# Design review: a nanobody against a Trichostrongylus colubriformis Kelch repeat protein

The nanobody covers a patch of loops on a Kelch repeat protein from Trichostrongylus colubriformis. The surface mixes aromatic and aliphatic side chains with glutamates, small polar residues and exposed backbone. All structures and binding changes described here come from computation, with none measured in an experiment.

Target sequence: MRFDDSNTSFHMKMDSILPYDVEGQCCALHNGYIYIIGGYDGISVTDTIVRYSISDKSSEVLPTRLSTARENHVCEVIFDRYVVVMAGWDGRQALDSVEIFKIIEESPYLIPTGIELSLCQSRNRPASVSIDL

Starting nanobody: QVQLVESGGGLVQAGGSLRLSCAASGFTDPIHNMGWYRQAPGKEREFVAAIIWDSGKTYYADSVKGRFTISRDNAKNTVYLQMNSLKPEDTAVYYCAVVTRGPGPGGYHTMYWGQGTQVTVSS

Predicted structure:
């Protein structure tokens, strides 16, 4: 399993955290939880989101999914309350789309904000993107 | 120029068997896996089975485990799905899928889809 080196300041081993093998995912850390988003699960590029509790060492596949499956994308936590997921590859083409989720403390834990943004050009492995909300 | 040719669908009574096949050609990157998905009317496409091309490791949806068997012929770039003990719930259009992997670390995975073959299981 390999992390995308352009994905923020947080890196960790994934060998015992997920209920499935994945590569090309992005990770977002918030309040002791790691959100493991998308990637390639060994069969397909996926839209799955997993929430991992660091303290409990347990994971949950969320009911919330990406609107578009993606690998080699980037994610960030902004304003300590939003997960921004951008760019990557959907199995057919590079993506210019951005998905924004609000973090909440009860299931489903991530709520799509409905805000739809696009980058100027599609990128498979963006380093970072600044956006206004 | 990538082509997937599916065959073997049809009408069968519950409890019966069918064998699907799918031949892939025209790809330039190595095949990583081949498999089958299905879509029933009014439902989303769902995973059925896949086989990893180099290792032969197989994966199945829970709903088909023990009844369906995926296999491959690497020389023909062909995947097969043996479907036994068919149920009316198995009625769907079955799609062959091929995933290729681009070169290098972090190579991108490209998915290709067949046109689909109808499987109808009557009670």
């Amino acid at each position: 399993m390999r992390f995308d080196d352009s994905n923020t300041s947080f890196h960790m081993k994934m060998d015992s955290i997920l209920p499935y093998d994945v590569e090309g995912q992005c990770c977002a850390l918030h309040n002791g939880y790691i959100y493991i988003i998308g990637g390639y699960d060994g069969i397909s590029v996926t839209d799955t989101i997993v929430r991992y509790s660091i303290s409990d060492k347990s994971s949950e596949v969320l009911p919330t999914r990406l609107s578009t499956a993606r690998e080699n994308h980037v994610c960030e936590v902004i304003f300590d309350r939003y997960v921004v997921v951008m760019a990557g590859w959907d199995g057919r083409q590079a993506l210019d789309s951005v998905e924004i989720f609000k973090i909440i403390e009860e299931s489903p834990y991530l709520i799509p904000t409905g805000i739809e943004l696009s980058l100027c050009q599609s990128r498979n492995r963006p380093a970072s993107v600044s956006i206004d909300l | 120029q990538v082509q997937l040719v599916e065959s073997g669908g049809g009408l069968v009574q519950a409890g019966g068997s069918l064998r699907l096949s799918c031949a892939a050609s025209g790809f330039t990157d190595p095949i990583h896996n081949m498999g089958w998905y299905r879509q029933a009317p009014g439902k989303e496409r769902e995973f059925v089975a896949a086989i990893i091309w180099d290792s032969g490791k197989t994966y199945y949806a829970d709903s088909v485990k023990g009844r369906f068997t995926i296999s491959r012929d690497n020389a023909k770039n062909t995947v097969y799905l043996q479907m036994n003990s068919l149920k009316p719930e198995d009625t769907a259009v079955y799609y062959c899928a091929v995933v290729t992997r681009g070169p290098g670390p972090g190579g991108y995975h490209t998915m290709y889809w067949g046109q689909g073959t109808q499987v109808t299981v009557s009670s």

Numbering runs sequentially along each chain, without an antibody scheme. At the start, the binder's CDR1 meets target Tyr40, while CDR2 and the framework lie against target Ile43. CDR3 reaches across target Glu23, Tyr40, Ser44, Glu71, Asn72, Trp89 and Gly91. Each round makes one or more swaps in the reference, the best binder so far, and is judged against it.

## Round 1: Asn33Leu

Binder Asn33, in CDR1, hydrogen-bonds to target Tyr40 and the backbone of target Ile43. Swapping it for leucine brings a large predicted loss, so the starting design remains the reference. The variant has no reliable placement on the target. Leucine is similar in size but lacks the amide, which suggests that the hydrogen bonds matter.

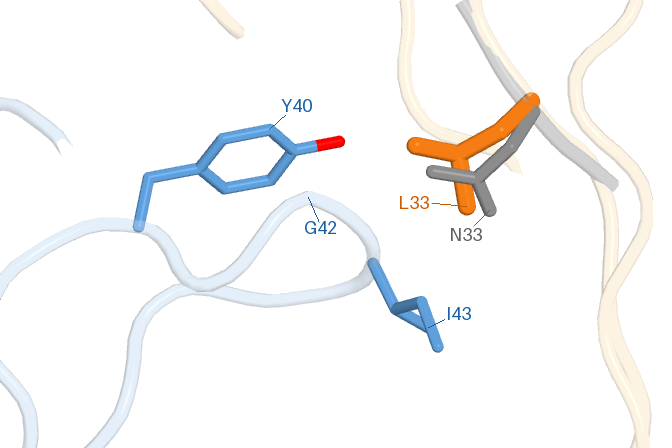
Asn33Leu laid onto the earlier pose near target Tyr40, Gly42 and Ile43, with the old side chain gray, the new one orange and target residues blue. The close-ups each come from a single predicted structure, whose polar contacts are dashed; the description keeps to bonds found in a majority of the models.

## Round 2: Gly106Asp

Aspartate replaces CDR3 Gly106, whose backbone hydrogen-bonds to target Asn72. Computed binding is about the same, and the swap is not kept. Binder Asp106 only grazes that asparagine, so the original bond may contribute little.

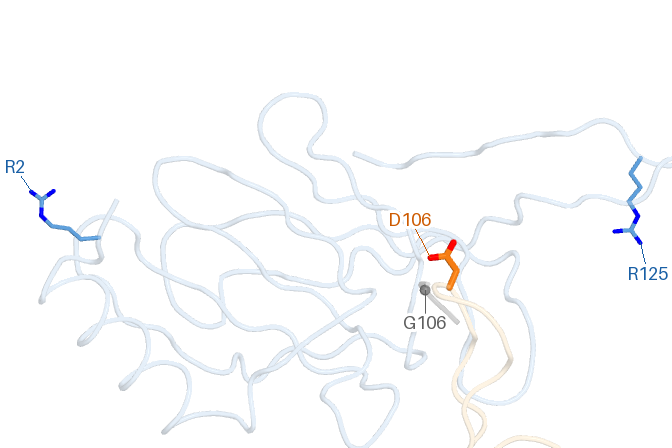
Gly106Asp with target Arg2 and Arg125.

## Round 3: Ala50Ser

Binder Ala50, in CDR2, rests against target Ile43. With serine here the design is expected to be a weaker binder, and alanine stays. Serine still touches the isoleucine, so no lost contact explains the result. A plausible cost is taking a hydroxyl out of water and setting it against a hydrophobic side chain.

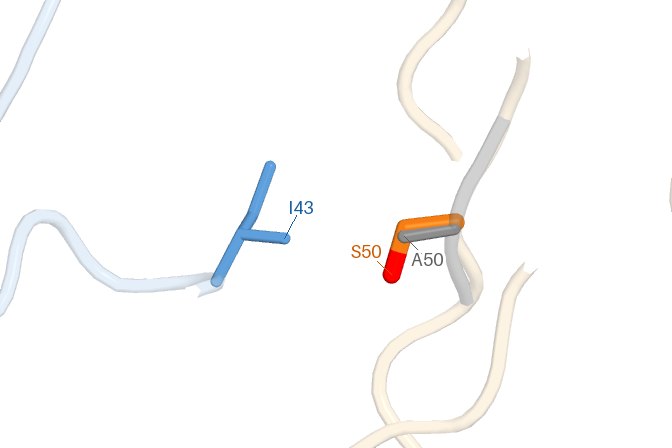
Ala50Ser beside target Ile43.

## Round 4: Gly106Ser

This swap puts serine in place of binder Gly106, with its backbone bond to target Asn72. The predicted effect is neutral, leaving the reference as it is. The serine makes only marginal contact with target Asn72, and binder Tyr108 stops packing against that residue. Both original contacts appear dispensable.

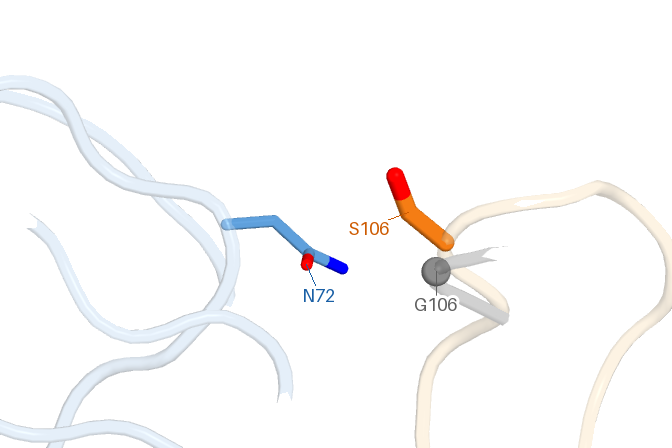
Gly106Ser near target Asn72, with the old binder laid onto the new pose.

## Round 5: Asn33Ser

Serine replaces binder Asn33, the hydrogen-bond partner of target Tyr40 and the Ile43 backbone. Computed binding goes down sharply, and the swap is dropped. No dependable pose emerges. Serine is polar, but it is probably too short to span the same partners, and its hydroxyl cannot reproduce an amide's separate donor and acceptor.

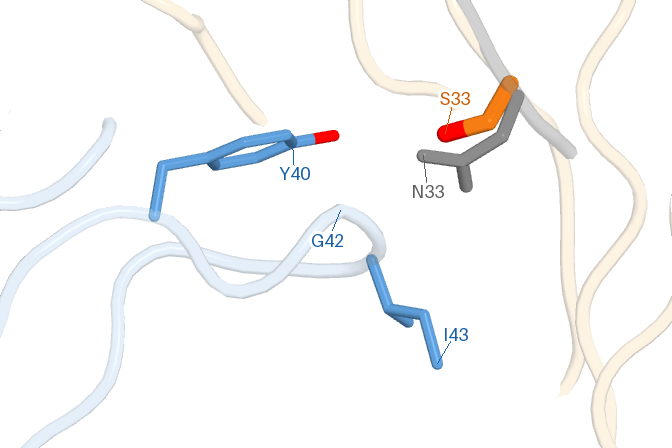
Asn33Ser with target Tyr40, Gly42 and Ile43.

## Round 6: His109Glu

In CDR3, His109 lies against target Tyr40 and hydrogen-bonds to target Glu71, while its backbone bonds to target Glu71 and Trp89. The glutamate variant is predicted to bind far more weakly and is set aside. Its position on the target is uncertain. The likely problems are the loss of ring packing and a negative charge brought next to the target's own carboxylate.

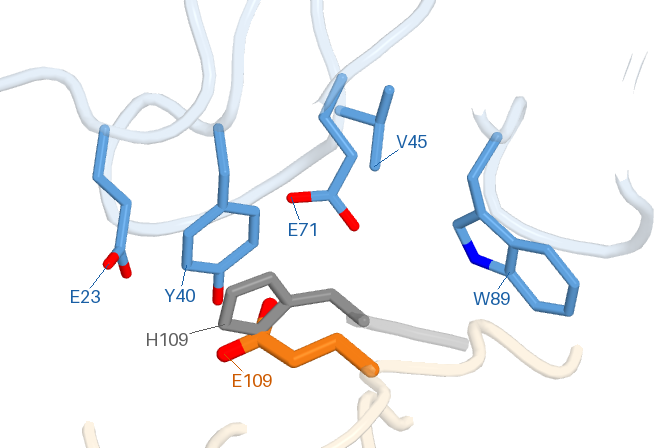
His109Glu laid onto the earlier pose among target Glu23, Tyr40, Val45, Glu71 and Trp89.

## Round 7: Gly107Ser

Binder Gly107, a CDR3 residue that just brushes target Glu71, becomes serine. The predicted effect is positive, and this design becomes the reference.

The serine only skims target Glu71, Asn72 and Arg125. Elsewhere, binder Asn33 gains a hydrogen bond to the backbone of target Gly42, and binder Tyr108 loses its packing against target Asn72. The benefit may be indirect: serine allows fewer backbone conformations than glycine and could steady the loop.

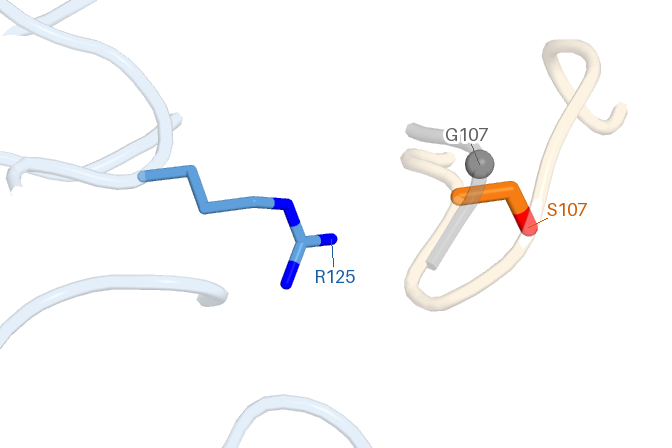
Gly107Ser near target Arg125.

## Round 8: His32Asp

Binder His32, in CDR1, both hydrogen-bonds to target Tyr40 and leans against it. Aspartate leaves computed binding essentially level, so the reference keeps histidine. The new side chain retains the hydrogen bond without the packing, suggesting that a ring is optional here.

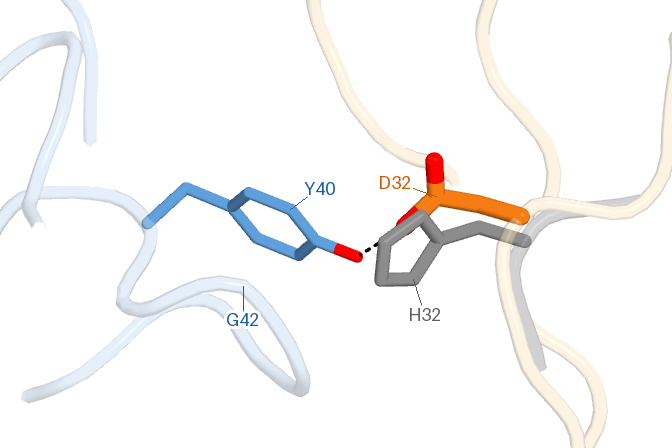
His32Asp with target Tyr40 and Gly42.

## Round 9: Tyr59His, Pro105Lys and Thr110Val

These swaps span two binder loops. In CDR2, Tyr59 sits against target Ile43. In CDR3, Pro105 grazes target Arg125, and Thr110 lightly touches target Trp89 and Gly91. Together the swaps give a large predicted loss, and none is carried forward.

The variant cannot be placed with confidence. Poorer cover of target Ile43, a looser loop without proline or the missing threonine hydroxyl could each contribute, but their effects cannot be separated.

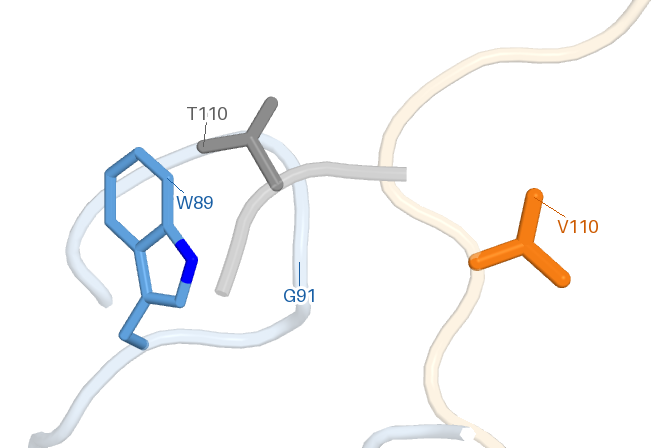
Thr110Val laid onto the earlier pose beside target Trp89 and Gly91.

## Round 10: Ile52Arg

Arginine replaces CDR2 Ile52, which scarcely reaches target Gly42. The variant is predicted to bind about as tightly as the reference and is not adopted. Arginine makes the same faint contact, so its length and charge seem to find no useful partner in this design.

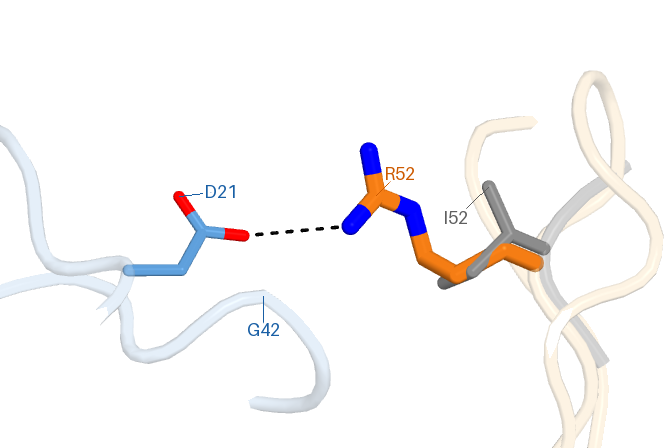
Ile52Arg with target Asp21 and Gly42.

## Round 11: Asn33Val

Binder Asn33 now hydrogen-bonds to target Tyr40 and to the target backbone at Gly42 and Ile43. With valine in its place, the design is expected to be a much weaker binder, and asparagine stays. No convincing complex is modelled. Valine's branched hydrocarbon side chain can form none of those bonds, which probably accounts for the loss.

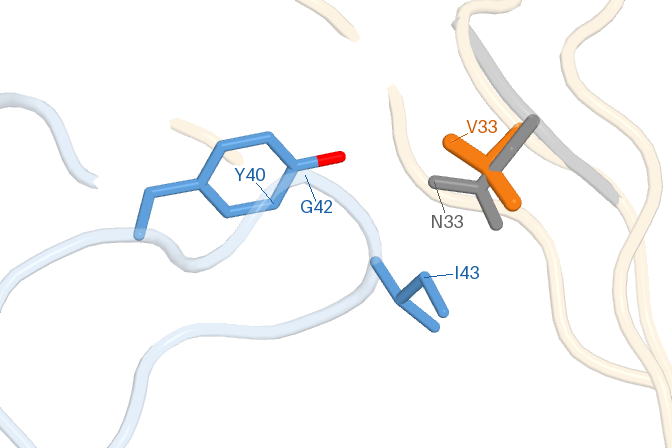
Asn33Val laid onto the earlier pose with target Tyr40, Gly42 and Ile43.

## Round 12: Gly106Glu

In the current reference, the backbone of binder Gly106 hydrogen-bonds to target Arg125. Swapping in glutamate yields no clear predicted gain or loss, and the reference stands. Glutamate keeps the backbone bond, lies along the arginine and forms a salt bridge with it. The added contacts may only repay the cost of desolvating and ordering the charged side chains.

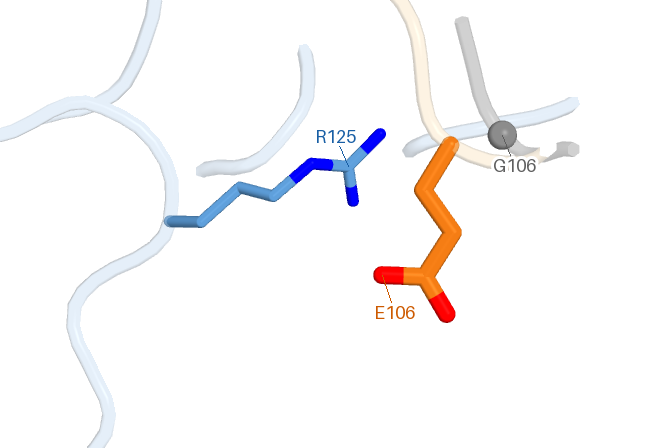
Gly106Glu beside target Arg125.

## Round 13: Tyr108Phe

Binder Tyr108, in CDR3, packs against target Trp89, and the swap to phenylalanine removes its hydroxyl. Computed binding holds steady, so tyrosine is retained. Phenylalanine meets the tryptophan too, implying that the hydroxyl adds little.

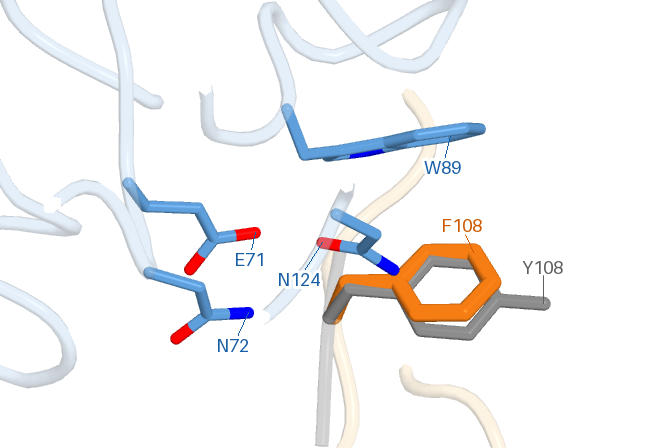
Tyr108Phe among target Glu71, Asn72, Trp89 and Asn124.

## Round 14: Ile52Arg, Gly106Lys and Met111Arg

Each of these swaps adds a positive charge to the binder. Beforehand, Ile52 brushes target Gly42, and the Gly106 backbone bonds to target Arg125. CDR3 Met111 rests on target Ser44 and shares a backbone-to-backbone hydrogen bond with target Gly91. Computed binding goes up, and all three swaps enter the reference.

Binder Arg52 still only grazes target Gly42, Lys106 trades the backbone bond for packing against target Asn72, and Arg111 keeps just the bond to target Gly91. Binder Asn33 gains packing against target Ile43. Positive charge may suit this acidic target, but no single swap can take the credit, and Ile52Arg alone is neutral in round 10.

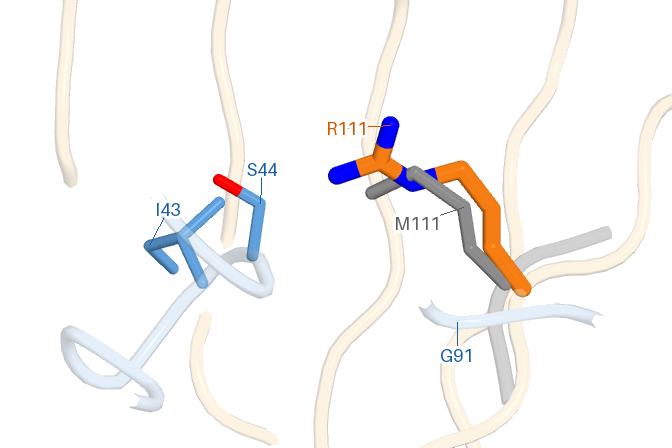
Met111Arg with target Ile43, Ser44 and Gly91.

## Round 15: His32Asp

Aspartate again replaces binder His32, which still hydrogen-bonds to and packs against target Tyr40. This time the variant is predicted to bind more tightly, and it becomes the reference.

Aspartate keeps both kinds of contact with the tyrosine. Binder Arg52 now hydrogen-bonds to the backbone of target Gly42, and binder Arg111 to target Ser44 and the Ile43 backbone. The negative charge may help the newly added basic residues settle. The contrast with round 8 suggests that this swap's value depends on the rest of the binder.

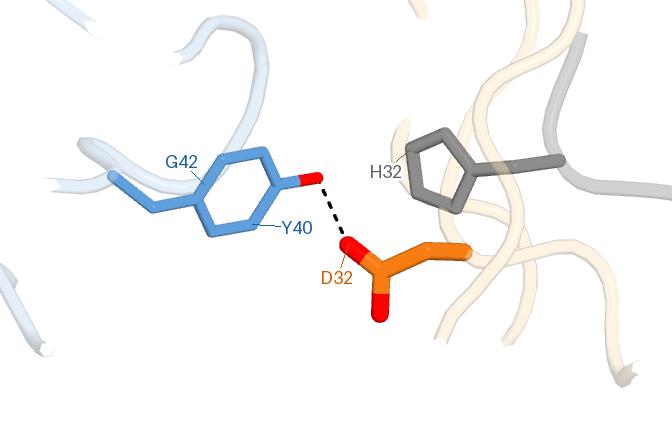
His32Asp beside target Tyr40 and Gly42.

## Round 16: Tyr108Leu

Leucine takes the place of binder Tyr108, which lies against target Trp89. The predicted effect is negligible, and the reference is unchanged. Leucine maintains the packing, so a sufficiently large aliphatic side chain appears to serve as well as a ring.

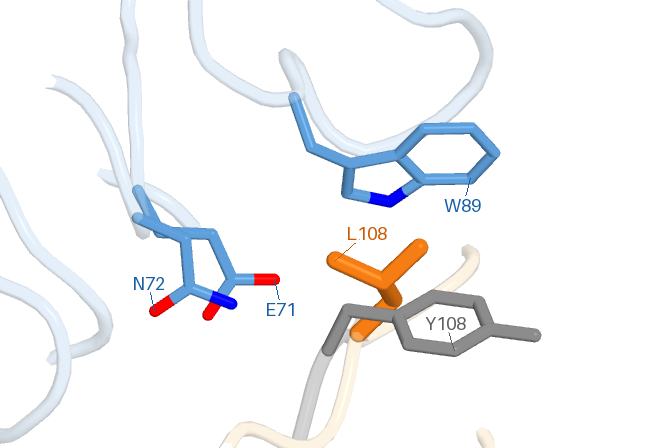
Tyr108Leu with target Glu71, Asn72 and Trp89.

## Round 17: Arg52Pro, Val99Leu and Tyr108Val

Before these swaps, binder Arg52 hydrogen-bonds to the backbone of target Gly42, while CDR3 Val99 and Tyr108 pack against target Tyr40 and Trp89, respectively. The predicted effect is strongly negative, and all three are discarded.

Binder Pro52 has no lasting target contact, although Leu99 and Val108 keep their packing partners. Framework Phe47 picks up contact with target Ile43, but binder Lys106 leaves target Asn72, and binder Arg111 loses its bond to target Ser44. Proline may distort CDR2, or the resized hydrophobic residues may fit poorly. The round does not isolate a cause.

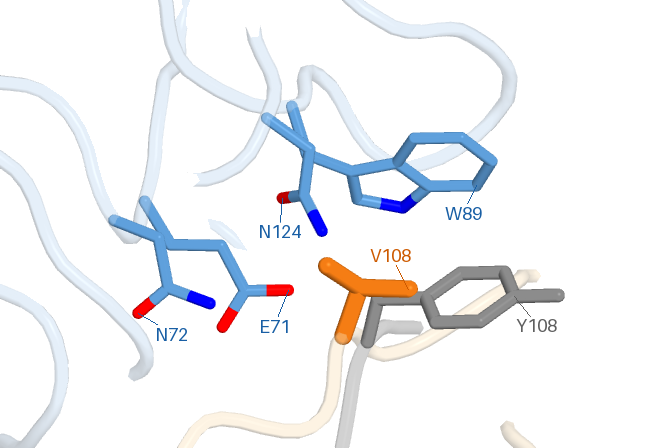
Tyr108Val among target Glu71, Asn72, Trp89 and Asn124.

## Round 18: Asn33Glu

Glutamate replaces binder Asn33, which packs against target Ile43 and hydrogen-bonds to target Tyr40 and the Gly42 and Ile43 backbone. The variant is predicted to bind much more weakly and is not kept. It has no trustworthy pose. Glutamate is longer, charged and normally unable to donate a hydrogen bond, so it probably cannot fit this target loop as the amide does.

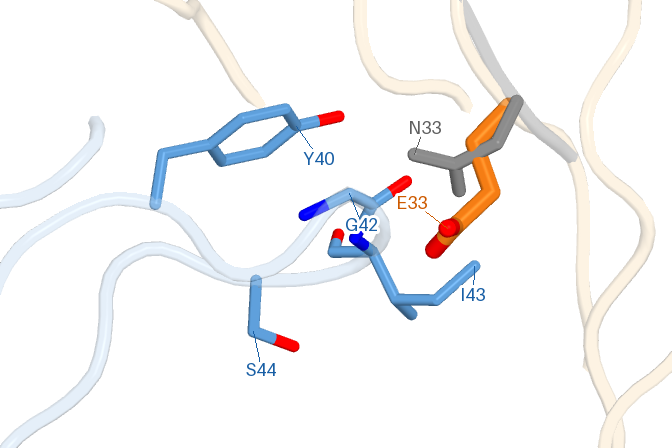
Asn33Glu laid onto the earlier pose with target Tyr40, Gly42, Ile43 and Ser44.

## The best design and what the predictions favor

The best design is the reference from round 15, carrying His32Asp, Ile52Arg, Gly106Lys, Gly107Ser and Met111Arg. It is expected to be a much stronger binder than the starting nanobody, and its interface is modelled with confidence.

Final sequence: QVQLVESGGGLVQAGGSLRLSCAASGFTDPIDNMGWYRQAPGKEREFVAAIRWDSGKTYYADSVKGRFTISRDNAKNTVYLQMNSLKPEDTAVYYCAVVTRGPGPKSYHTRYWGQGTQVTVSS

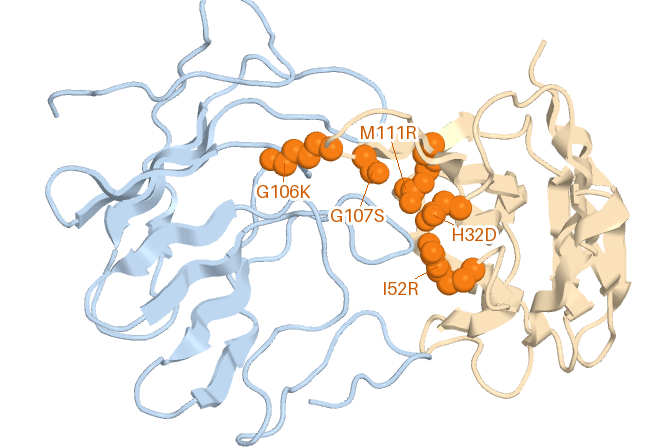
The whole final complex, with the target pale blue, the binder pale orange and side chains that differ from the start as orange spheres.

Above all, the predictions favor a close fit to the target loop from Tyr40 to Ser44. Binder Asn33 appears central, with an amide that reaches both the tyrosine and the loop backbone. Binder His109 links target Tyr40 to Glu71 and Trp89 and is also worth preserving. Around these polar anchors, the models place hydrophobic binder side chains: Ala50 and Tyr59 against target Ile43, Val99 against target Tyr40, and tyrosine, phenylalanine or leucine at 108 against target Trp89.

The predictions also favor binder Ser107, and Asp32 in the company of Arg52, Lys106 and Arg111. In that combination the arginines add hydrogen bonds along the same target loop, and framework Tyr37 bonds to target Ser44. The basic residues are best carried as a set, since their individual shares are unknown. Binder position 106 is otherwise permissive, and even a salt bridge from there to target Arg125 brings no predicted gain.

The binder changes to avoid are leucine, serine, valine or glutamate at 33, glutamate at 109 and serine at 50. The combinations in rounds 9 and 17 are also strongly disfavored, and their swaps would need testing one at a time before any is reused.